Mutating a minibinder against a bacterial isochorismatase hydrolase

Target, a bacterial isochorismatase hydrolase: MAPELYHLQPRNCALLVVDIQENLMKVIPARDEVARNAALLIKAARALEIPILATTQYAHRIGDFVPEVKAELAGVTILDKLEFGCFNNQAIREAVKTLGTSVDTLIVCGVETHICVYQTVLGALRHDYRVWVPADAVASRAAKNYETGLARLREIGAVVANSEMIIYDWLHKAGTPVFKELLPALK

Starting minibinder: GITEEERQRYKRRLKRLAELLEEVVRKHPNVPEEKVHELREKIRRVDRVYSESDSEAEHRRGMREIRQELQDLIEKYGSEEDLYKLNESN

This is the structural model for those sequences.
């Protein structure tokens, strides 16, 4: 597959926040990094008016988002699922569709890289979305699973980047009102 | 813009989805006729877009619409085997 030769445009993106739940995150060594970077992505998406959708895996049993992420999700649509891949859930597919006809690119963060993230990215690509994955906002319990998951994500055609690459593509240039708004969180 | 190779790939994918729809309808007579006719009509409209437009965005949007509606139909009226075939028809 030929490499993509474009920068992200806010008007074409949506952020999908997958299953960043405390009881899943407890056993993930990169918990703090993922929570911090997911919260940063959510904050940036809000400031740029980029649509956000968040999911939980079996919230009745597994529980709620980590506090850092929950604090940023006010007003965001949150959908629960039993399926590992978001695109195997009809209500979630419909919610993604309602994010806007101009949305053709999904930024997918969350856990676990090799399970729910992988299956969600595969489904999104099968539905002809472009997908970017911030490697510093996804994680797995085991390093081998994380590494294998990222390699598979590249193989199936997702762009593997990091949170700051995505946010700076969205911002495009310094000195704008939104750049100034986000700068304290980027330092 | 899309290349002619990309256009033909989209056309082949759309044809495979249309064929799967007809197989599902044949295997599952309880699929509402109204839903089948709506999806067939949408496939015909998307096929015209694939022939007439060079816009990659329009081609991607057409594929998303058809694939999502077929997946919804299969999940409600079809079988796990039908879903497996849908996932193979990229």
């Amino acid at each position: 597959m030929a490499p993509e030769l474009y920068h992200l445009q806010p008007r074409n993106c949506a952020l999908l926040v997958v299953d960043i739940q405390e009881n899943l995150m407890k056993v993930i060594p990169a918990r703090d990094e993922v929570a911090r970077n997911a919260a940063l992505l959510i904050k940036a998406a809000r400031a740029l008016e980029i649509p956000i959708l968040a999911t939980t895996q079996y919230a009745h049993r597994i529980g709620d988002f980590v506090p850092e992420v929950k604090a940023e999700l006010a007003g965001v649509t949150i959908l629960d699922k039993l399926e590992f891949g978001c695109f195997n859930n009809q209500a979630i597919r419909e919610a993604v569709k309602t994010l806007g006809t101009s949305v053709d690119t999904l930024i997918v963060c969350g856990v676990e890289t090799h399970i729910c993230v992988y299956q969600t990215v595969l489904g999104a690509l099968r539905h002809d979305y472009r997908v970017w994955v911030p490697a510093d906002a996804v994680a797995s319990r085991a390093a081998k699973n994380y590494e294998t998951g990222l390699a598979r994500l590249r193989e199936i055609g997702a762009v593997v980047a990091n949170s700051e690459m995505i946010i700076y593509d969205w911002l495009h240039k310094a000195g704008t009102p939104v750049f100034k708004e986000l700068l304290p969180a980027l330092k | 813009g899309i290349t002619e190779e990309e256009r033909q790939r989209y056309k082949r994918r759309l044809k495979r989805l249309a064929e799967l729809l007809e197989e599902v309808v044949r295997k599952h007579p309880n699929v509402p006729e109204e839903k089948v006719h709506e999806l067939r009509e949408k496939i015909r409209r998307v096929d015209r877009v694939y022939s007439e437009s060079d816009s990659e965005a329009e081609h991607r949007r057409g594929m998303r619409e058809i694939r999502q509606e077929l997946q919804d139909l299969i999940e409600k009226y079809g079988s796990e085997e039908d879903l497996y075939k849908l996932n193979e028809s990229n």

All structures and binding effects described here were predicted by computation, and none was measured.

1. The first design changed Met63 to Tyr in the binder's third helix, where the methionine had rested against the target's Asp128. Predicted binding was much stronger, and this design became the parent, the best so far and the basis for further mutations. Tyr63 kept the contact with Asp128. Elsewhere, binder Tyr10 gained a hydrogen bond to Asp128 and binder Arg61 gained one to the backbone of target Thr101, while binder Arg67 stopped packing against target Arg126. The broad, rigid ring may have helped settle the neighboring side chains around the aspartate.

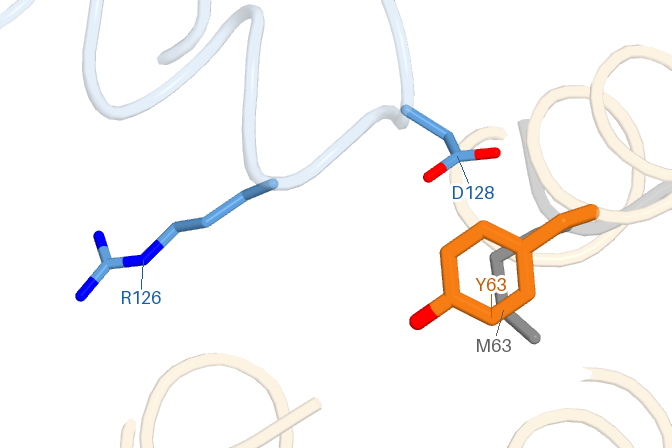
Met63 to Tyr, with the old side chain in gray, the new one in orange, and target residues Arg126 and Asp128 in blue. Here and below, any dashes link polar atoms that lie close in one sampled model; only those that persist from model to model count as bonds in the text.

2. Asn87, in the binder's fourth helix, lay against the target's Arg126 and was mutated to Glu. The design came out behind the parent in the prediction and was set aside. Glu87 still touched Arg126 but formed no salt bridge with it, perhaps because the longer side chain placed its charge poorly.

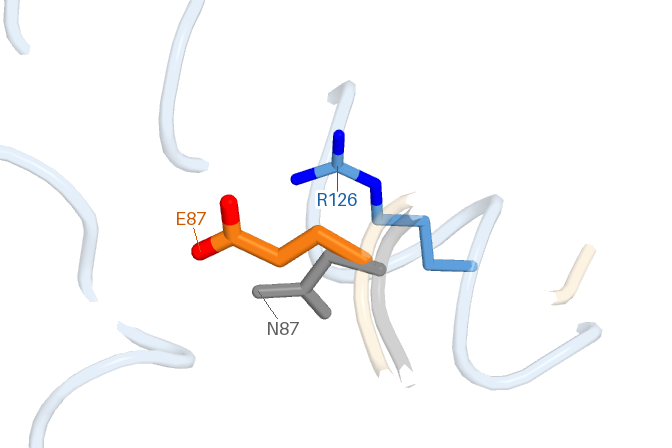
Asn87 to Glu, beside target Arg126.

3. The same contact with target Arg126 was altered by changing binder Asn87 to Trp. The modelled interface deteriorated sharply, and Asn87 stayed. The binder could not be placed reliably on the target, so there were no new contacts to interpret. Tryptophan can stack on arginine, but this site may have lacked room for so large a ring.

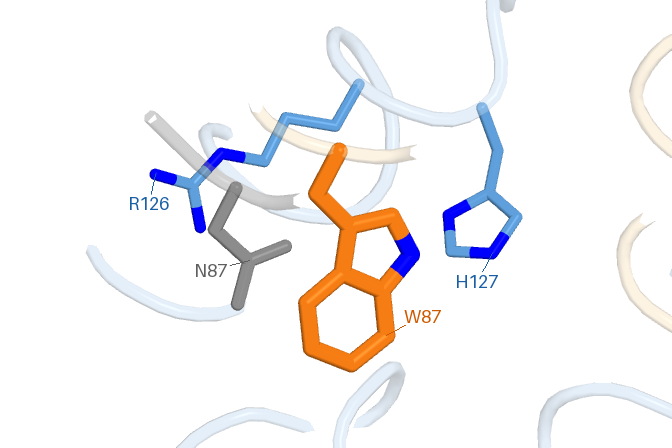
Asn87 to Trp, with target Arg126 and His127.

4. Mutating binder Asn87 to Asp put a negative charge next to target Arg126 while preserving the side chain's size. Predicted binding was essentially unchanged, and the parent was retained. Asp87 lay against Arg126 and formed a salt bridge with it, and binder Gln68 picked up a contact with target Lys97. The bridge may only have repaid the cost of drawing the charges out of water. Taken together, the variants at position 87 suggested that a short side chain mattered more than charge.

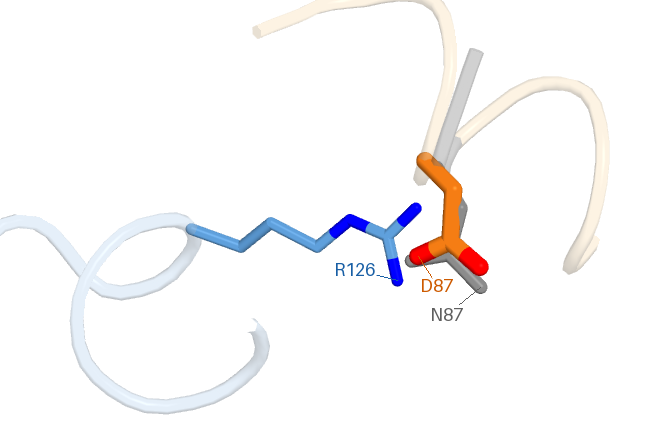
Asn87 to Asp, next to target Arg126.

5. In the binder's third helix, Arg67 leaned on target His127 and sat close to the like charge of target Arg126. Changing Arg67 to Lys was predicted to destabilize the complex severely, and the mutation was dropped. No dependable binding geometry emerged. Lysine keeps the positive charge but lacks arginine's flat guanidinium group, so it plausibly preserved the repulsion while giving up a useful packing surface.

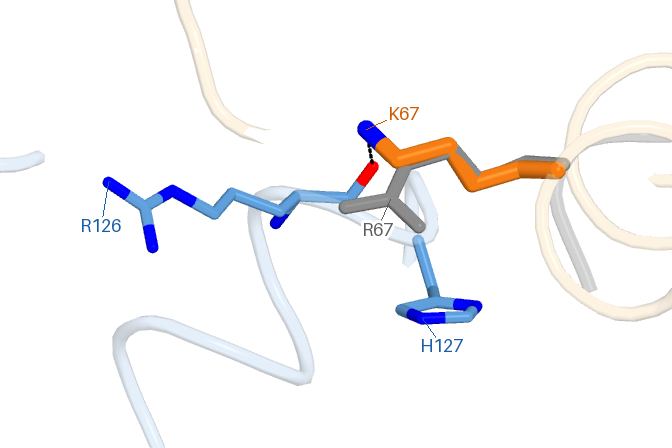
Arg67 to Lys, with target Arg126 and His127.

6. This design combined Arg64 to Lys with Glu69 to Ile, both in the binder's third helix. Arg64 had contacted target Asp104, His127, Asp128 and Tyr129 and donated a hydrogen bond to the Asp128 backbone, whereas Glu69 had only grazed target Lys97. The design was predicted to bind far worse, and neither mutation was kept. Its position on the target was uncertain. Losing the well-connected arginine seemed the likelier cause, although the two effects could not be separated.

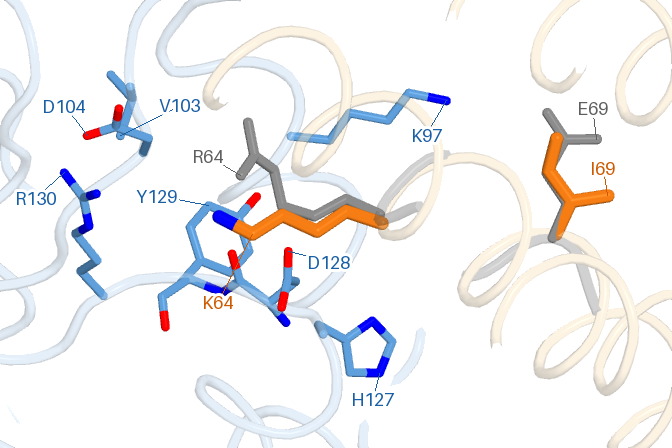
Arg64 to Lys and Glu69 to Ile, laid onto the parent's pose, with target residues including Lys97, Asp104, His127, Asp128 and Tyr129.

7. Arg67 to Asn was paired with Asn90 to Asp at the binder's C-terminus. The arginine had rested on target His127 near Arg126, and Asn90 had only brushed Arg126. The pair came out far behind in the prediction, leaving the parent in place. Asn67 scarcely reached either target residue and Asp90 held no lasting contact, though binder Gln68 now touched His127. Lost packing at position 67 was a plausible cause, but the terminal mutation may have contributed.

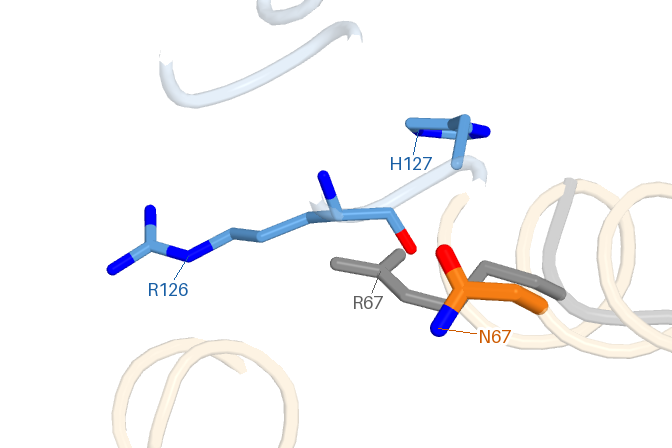
Arg67 to Asn, shown with target Arg126 and His127.

8. Binder Arg67, with its contact to target His127 and its charge near target Arg126, was next changed to Tyr. The modelled interface improved, and this design became the parent, carrying Tyr63 and Tyr67. The new ring packed against both Arg126 and His127, and binder Gln68 gained a contact with His127. Tyrosine probably supplied a flat surface, as arginine had and lysine could not, without bringing a positive charge up to Arg126.

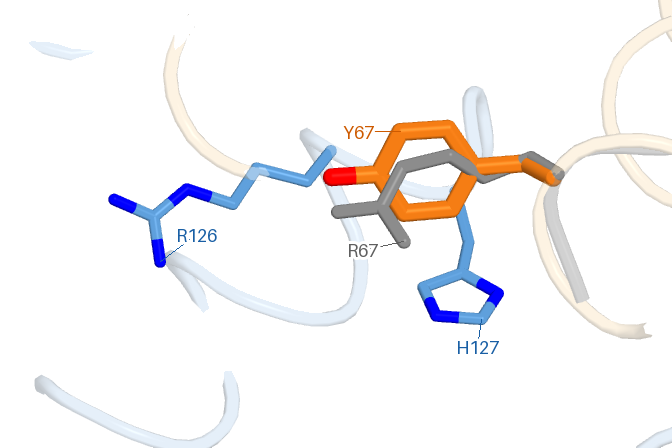
Arg67 to Tyr, alongside target Arg126 and His127.

9. Two binder mutations came together: Arg13 to His in the first helix, and Tyr67 to Ile. Arg13 had formed a salt bridge with target Asp128, and Tyr67 had covered target Arg126 and His127. Predicted binding was much weaker, so both were discarded. The model offered no trustworthy arrangement of the complex. A shorter, mostly neutral histidine would struggle to keep the bridge, and branched isoleucine cannot lie flat like a ring, so either could have been responsible.

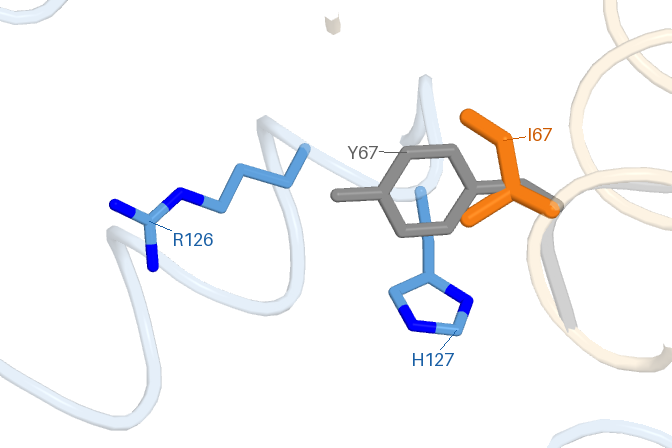
Tyr67 to Ile, superimposed on the parent's pose, with target Arg126 and His127.

10. Changing binder Tyr67 to Asn, with no other mutation, replaced the ring that lay on target Arg126 and His127 with a small amide. This was predicted to destabilize the complex greatly, and the parent kept its tyrosine. Asn67 made a hydrogen bond to His127, but the ring's packing was gone, and binder Arg64 no longer packed against target Asp128. A hydrogen bond apparently could not substitute for broad surface contact here.

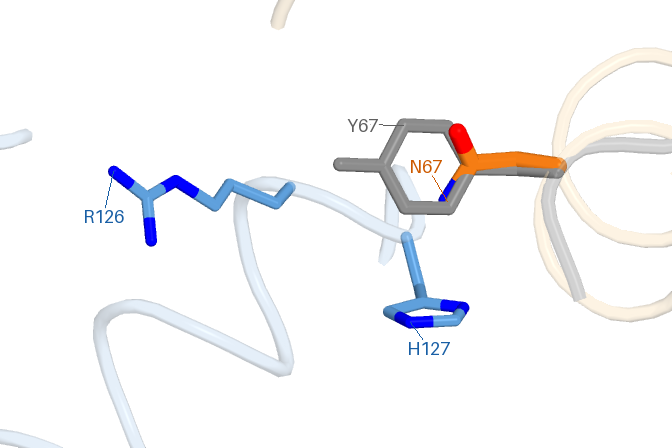
Tyr67 to Asn, near target Arg126 and His127.

11. The next design joined Glu75 to Lys, in the binder's third helix, with Asn90 to Asp. In the parent, Glu75 formed a salt bridge with target Arg93, while Asn90 touched target Arg126 and hydrogen-bonded to its backbone. The combination fell far behind in the prediction and was not carried forward. No reliable pose was found. Placing a positive lysine opposite Arg93 probably turned attraction into repulsion, though the share due to Asp90 remained unknown.

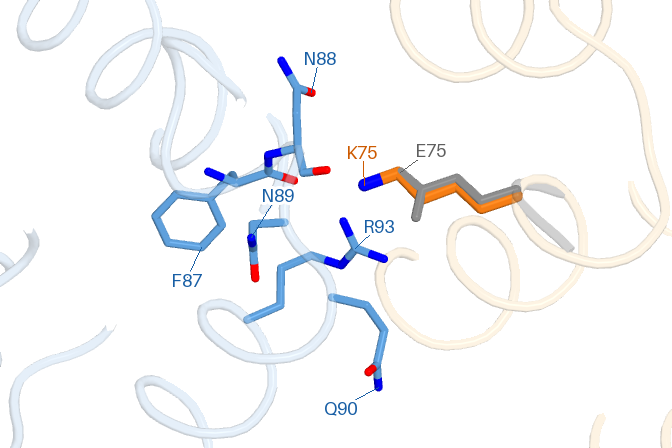
Glu75 to Lys, laid onto the parent's pose, with target Phe87, Asn88, Asn89, Gln90 and Arg93.

12. Gln68 to Arg and Glu75 to Ile were made together in the binder's third helix. Gln68 had contacted target Arg93 and His127 and hydrogen-bonded to target Glu94, and Glu75 had paired with Arg93. The design was predicted to bind much worse, and the parent stood. With the binder's placement in doubt, only a chemical guess was possible: the mutations added a positive charge near Arg93 and removed a negative partner from it, and either may have been costly.

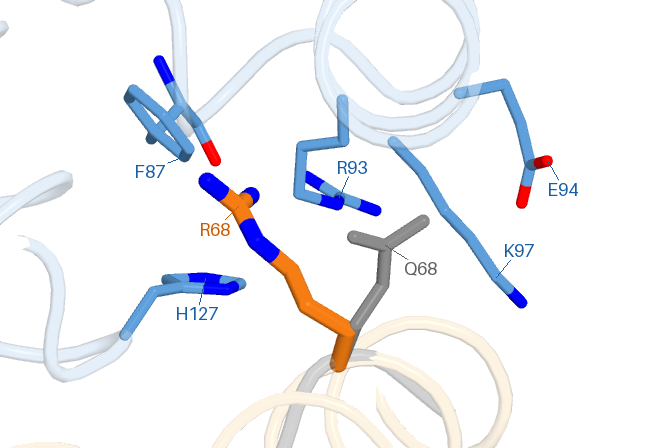
Gln68 to Arg, overlaid on the parent's pose, with target Phe87, Arg93, Glu94, Lys97 and His127.

13. Binder Gln68 to Leu exchanged the amide that met target Arg93, Glu94 and His127 for a nonpolar side chain of similar size. The modelled interface deteriorated, and the mutation was left out. Leu68 lay against target Arg93 and Lys97 but had neither the hydrogen bond to Glu94 nor the contact with His127. Its hydrophobic packing seemed too limited to pay for those losses.

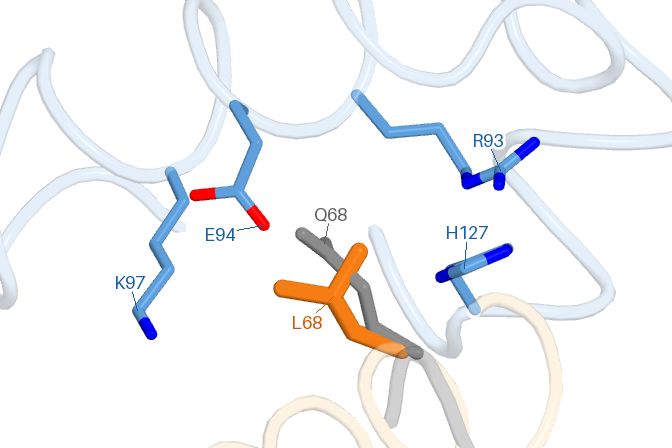
Gln68 to Leu, among target Arg93, Glu94, Lys97 and His127.

14. This design carried Glu56 to Leu and Gln68 to Phe, both in the binder's third helix. Glu56 had formed a salt bridge with target Arg130, and Gln68 had engaged target Arg93, Glu94 and His127. The pair was predicted to stabilize the complex, and both mutations passed into the new parent. Phe68 nestled among target Phe87, Arg93, Val96, Lys97, His127 and Tyr129, while Leu56 only skimmed target Glu4 and Arg130. Binder Arg61 also came to rest on target Thr101. The ring appeared to fill a pocket that leucine had only partly occupied, but neither mutation was tested alone, so the gain belonged to the pair.

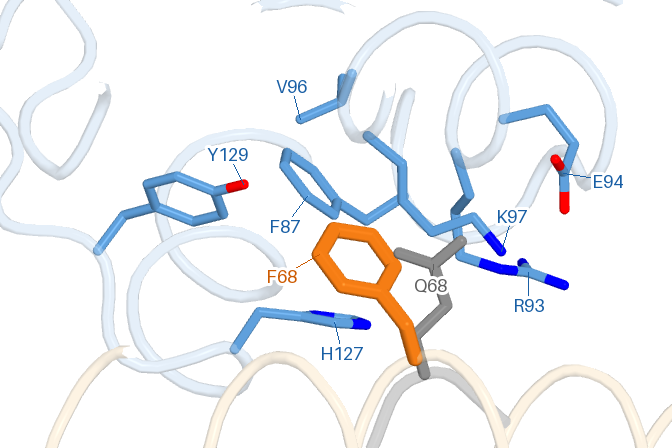
Gln68 to Phe, with target Phe87, Arg93, Glu94, Val96, Lys97, His127 and Tyr129.

15. Binder Phe68 to Glu was combined with Asp72 to His, one helical turn away. Phe68 had occupied the pocket just described, and Asp72 had formed salt bridges with target Arg93 and Lys97 while lying near the like charge of target Glu94. Predicted binding was far weaker, and the parent was unchanged. The complex could not be modelled with confidence. Putting a charge in the pocket and removing the acid that paired with Arg93 and Lys97 were both plausible causes.

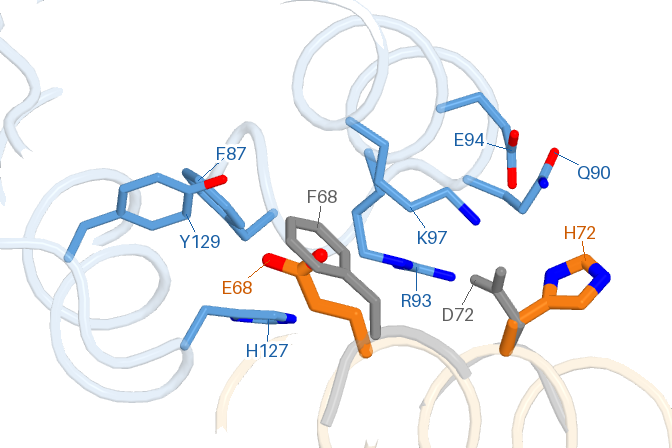
Phe68 to Glu and Asp72 to His, laid onto the parent's pose, with target residues including Phe87, Arg93, Glu94, Lys97 and Tyr129.

16. On its own, binder Phe68 to Asp put a short acid in place of the ring that touched target Phe87, Val96, Tyr129 and their neighbors. In the prediction this design came out far behind, so Phe68 remained. It too lacked a credible pose. Despite the nearby target Arg93 and Lys97, a carboxylate was probably too small and too strongly hydrated for the pocket's nonpolar lining.

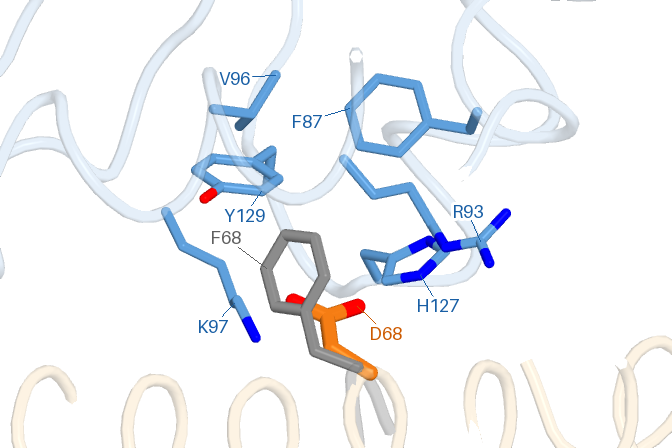
Phe68 to Asp, superimposed on the parent's pose, with target Phe87, Arg93, Val96, Lys97, His127 and Tyr129.

17. Tyr10 to Lys, in the binder's first helix, accompanied Gln71 to His in the third. Tyr10 had packed against target Asp128 and hydrogen-bonded to it. Gln71 had touched target Arg93 and made hydrogen bonds to target His127 and the backbone of target Phe87. The design was predicted to bind worse and was not adopted. Lys10 found no steady partner, while His71 lay against Arg93 and hydrogen-bonded to it and His127, but not to the Phe87 backbone. Binder Arg64 lost its packing against His127 and Asp128, although binder Arg60 gained a salt bridge with target Glu4. A looser hold around Asp128, the missing backbone bond, or both could have explained the result.

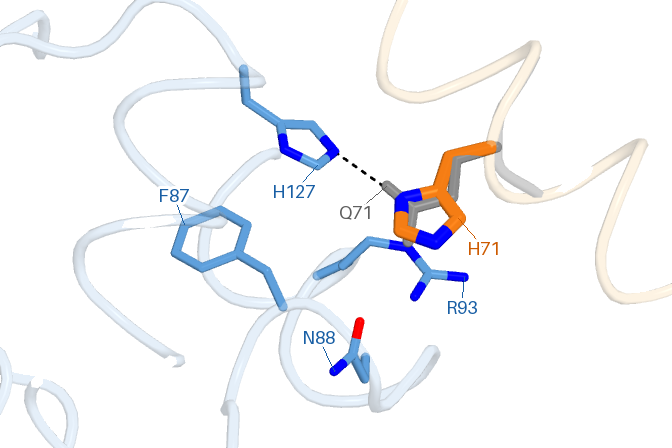
Gln71 to His, with target Phe87, Asn88, Arg93 and His127.

18. The binder's terminal Asn90, which lay against target Arg126 and hydrogen-bonded to its backbone, was mutated to Glu. The design came out about level with the parent in the prediction, and Asn90 was retained. Glu90 made no persistent contact with the target, which suggested that the interactions of this probably mobile chain end had contributed little.

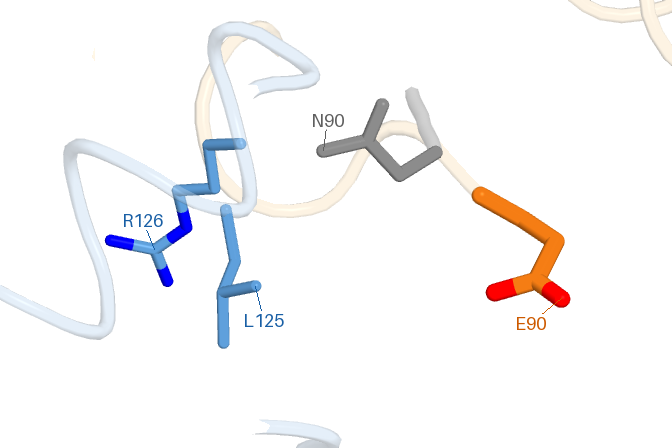
Asn90 to Glu, near target Leu125 and Arg126.

The best design overall was design 14, which was predicted to bind far better than the starting minibinder. It carried Glu56 to Leu, Met63 to Tyr, Arg67 to Tyr and Gln68 to Phe.

Final sequence: GITEEERQRYKRRLKRLAELLEEVVRKHPNVPEEKVHELREKIRRVDRVYSESDSLAEHRRGYREIYFELQDLIEKYGSEEDLYKLNESN

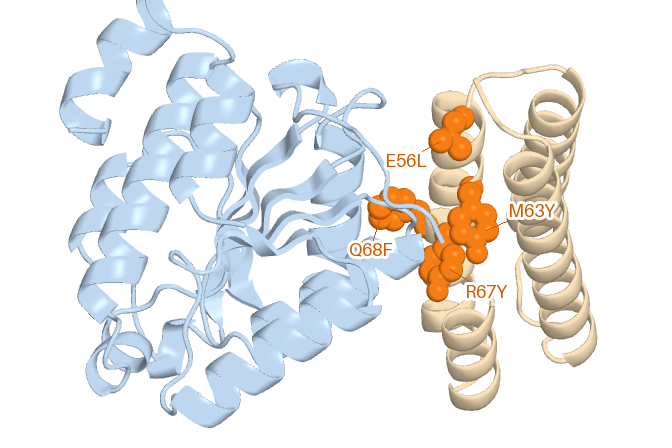
The whole final complex, with the target in pale blue, the binder in pale orange, and the side chains that differ from the start as orange spheres.

For this target, the predictions favored a binder whose third helix presented aromatic rings: Tyr63 against target Asp128, Tyr67 across target Arg126 and His127, and Phe68 in the pocket lined by target Phe87, Val96 and Tyr129. Each tyrosine was supported by a single mutation, whereas Phe68 arrived with Leu56, whose own role was unresolved.

Around the rings, the favored design kept polar side chains matched to the target. Binder Tyr10, Arg13, Arg60 and Arg64 converged on target Asp128, binder Gln71 hydrogen-bonded to target His127 and the Phe87 backbone, and the binder acids Asp72 and Glu75 paired with target Arg93. The case for preserving these rested on modelled contacts and paired mutations, and Arg60 was never varied. Binder position 87 suited a short Asn or Asp, while position 90 tolerated Glu.

The predictions argued against Lys or Asn at binder position 67, Leu or Asp at 68, and Glu or Trp at 87. Less directly, they warned against other charged residues at 68 and against removing the acids that faced target Arg93.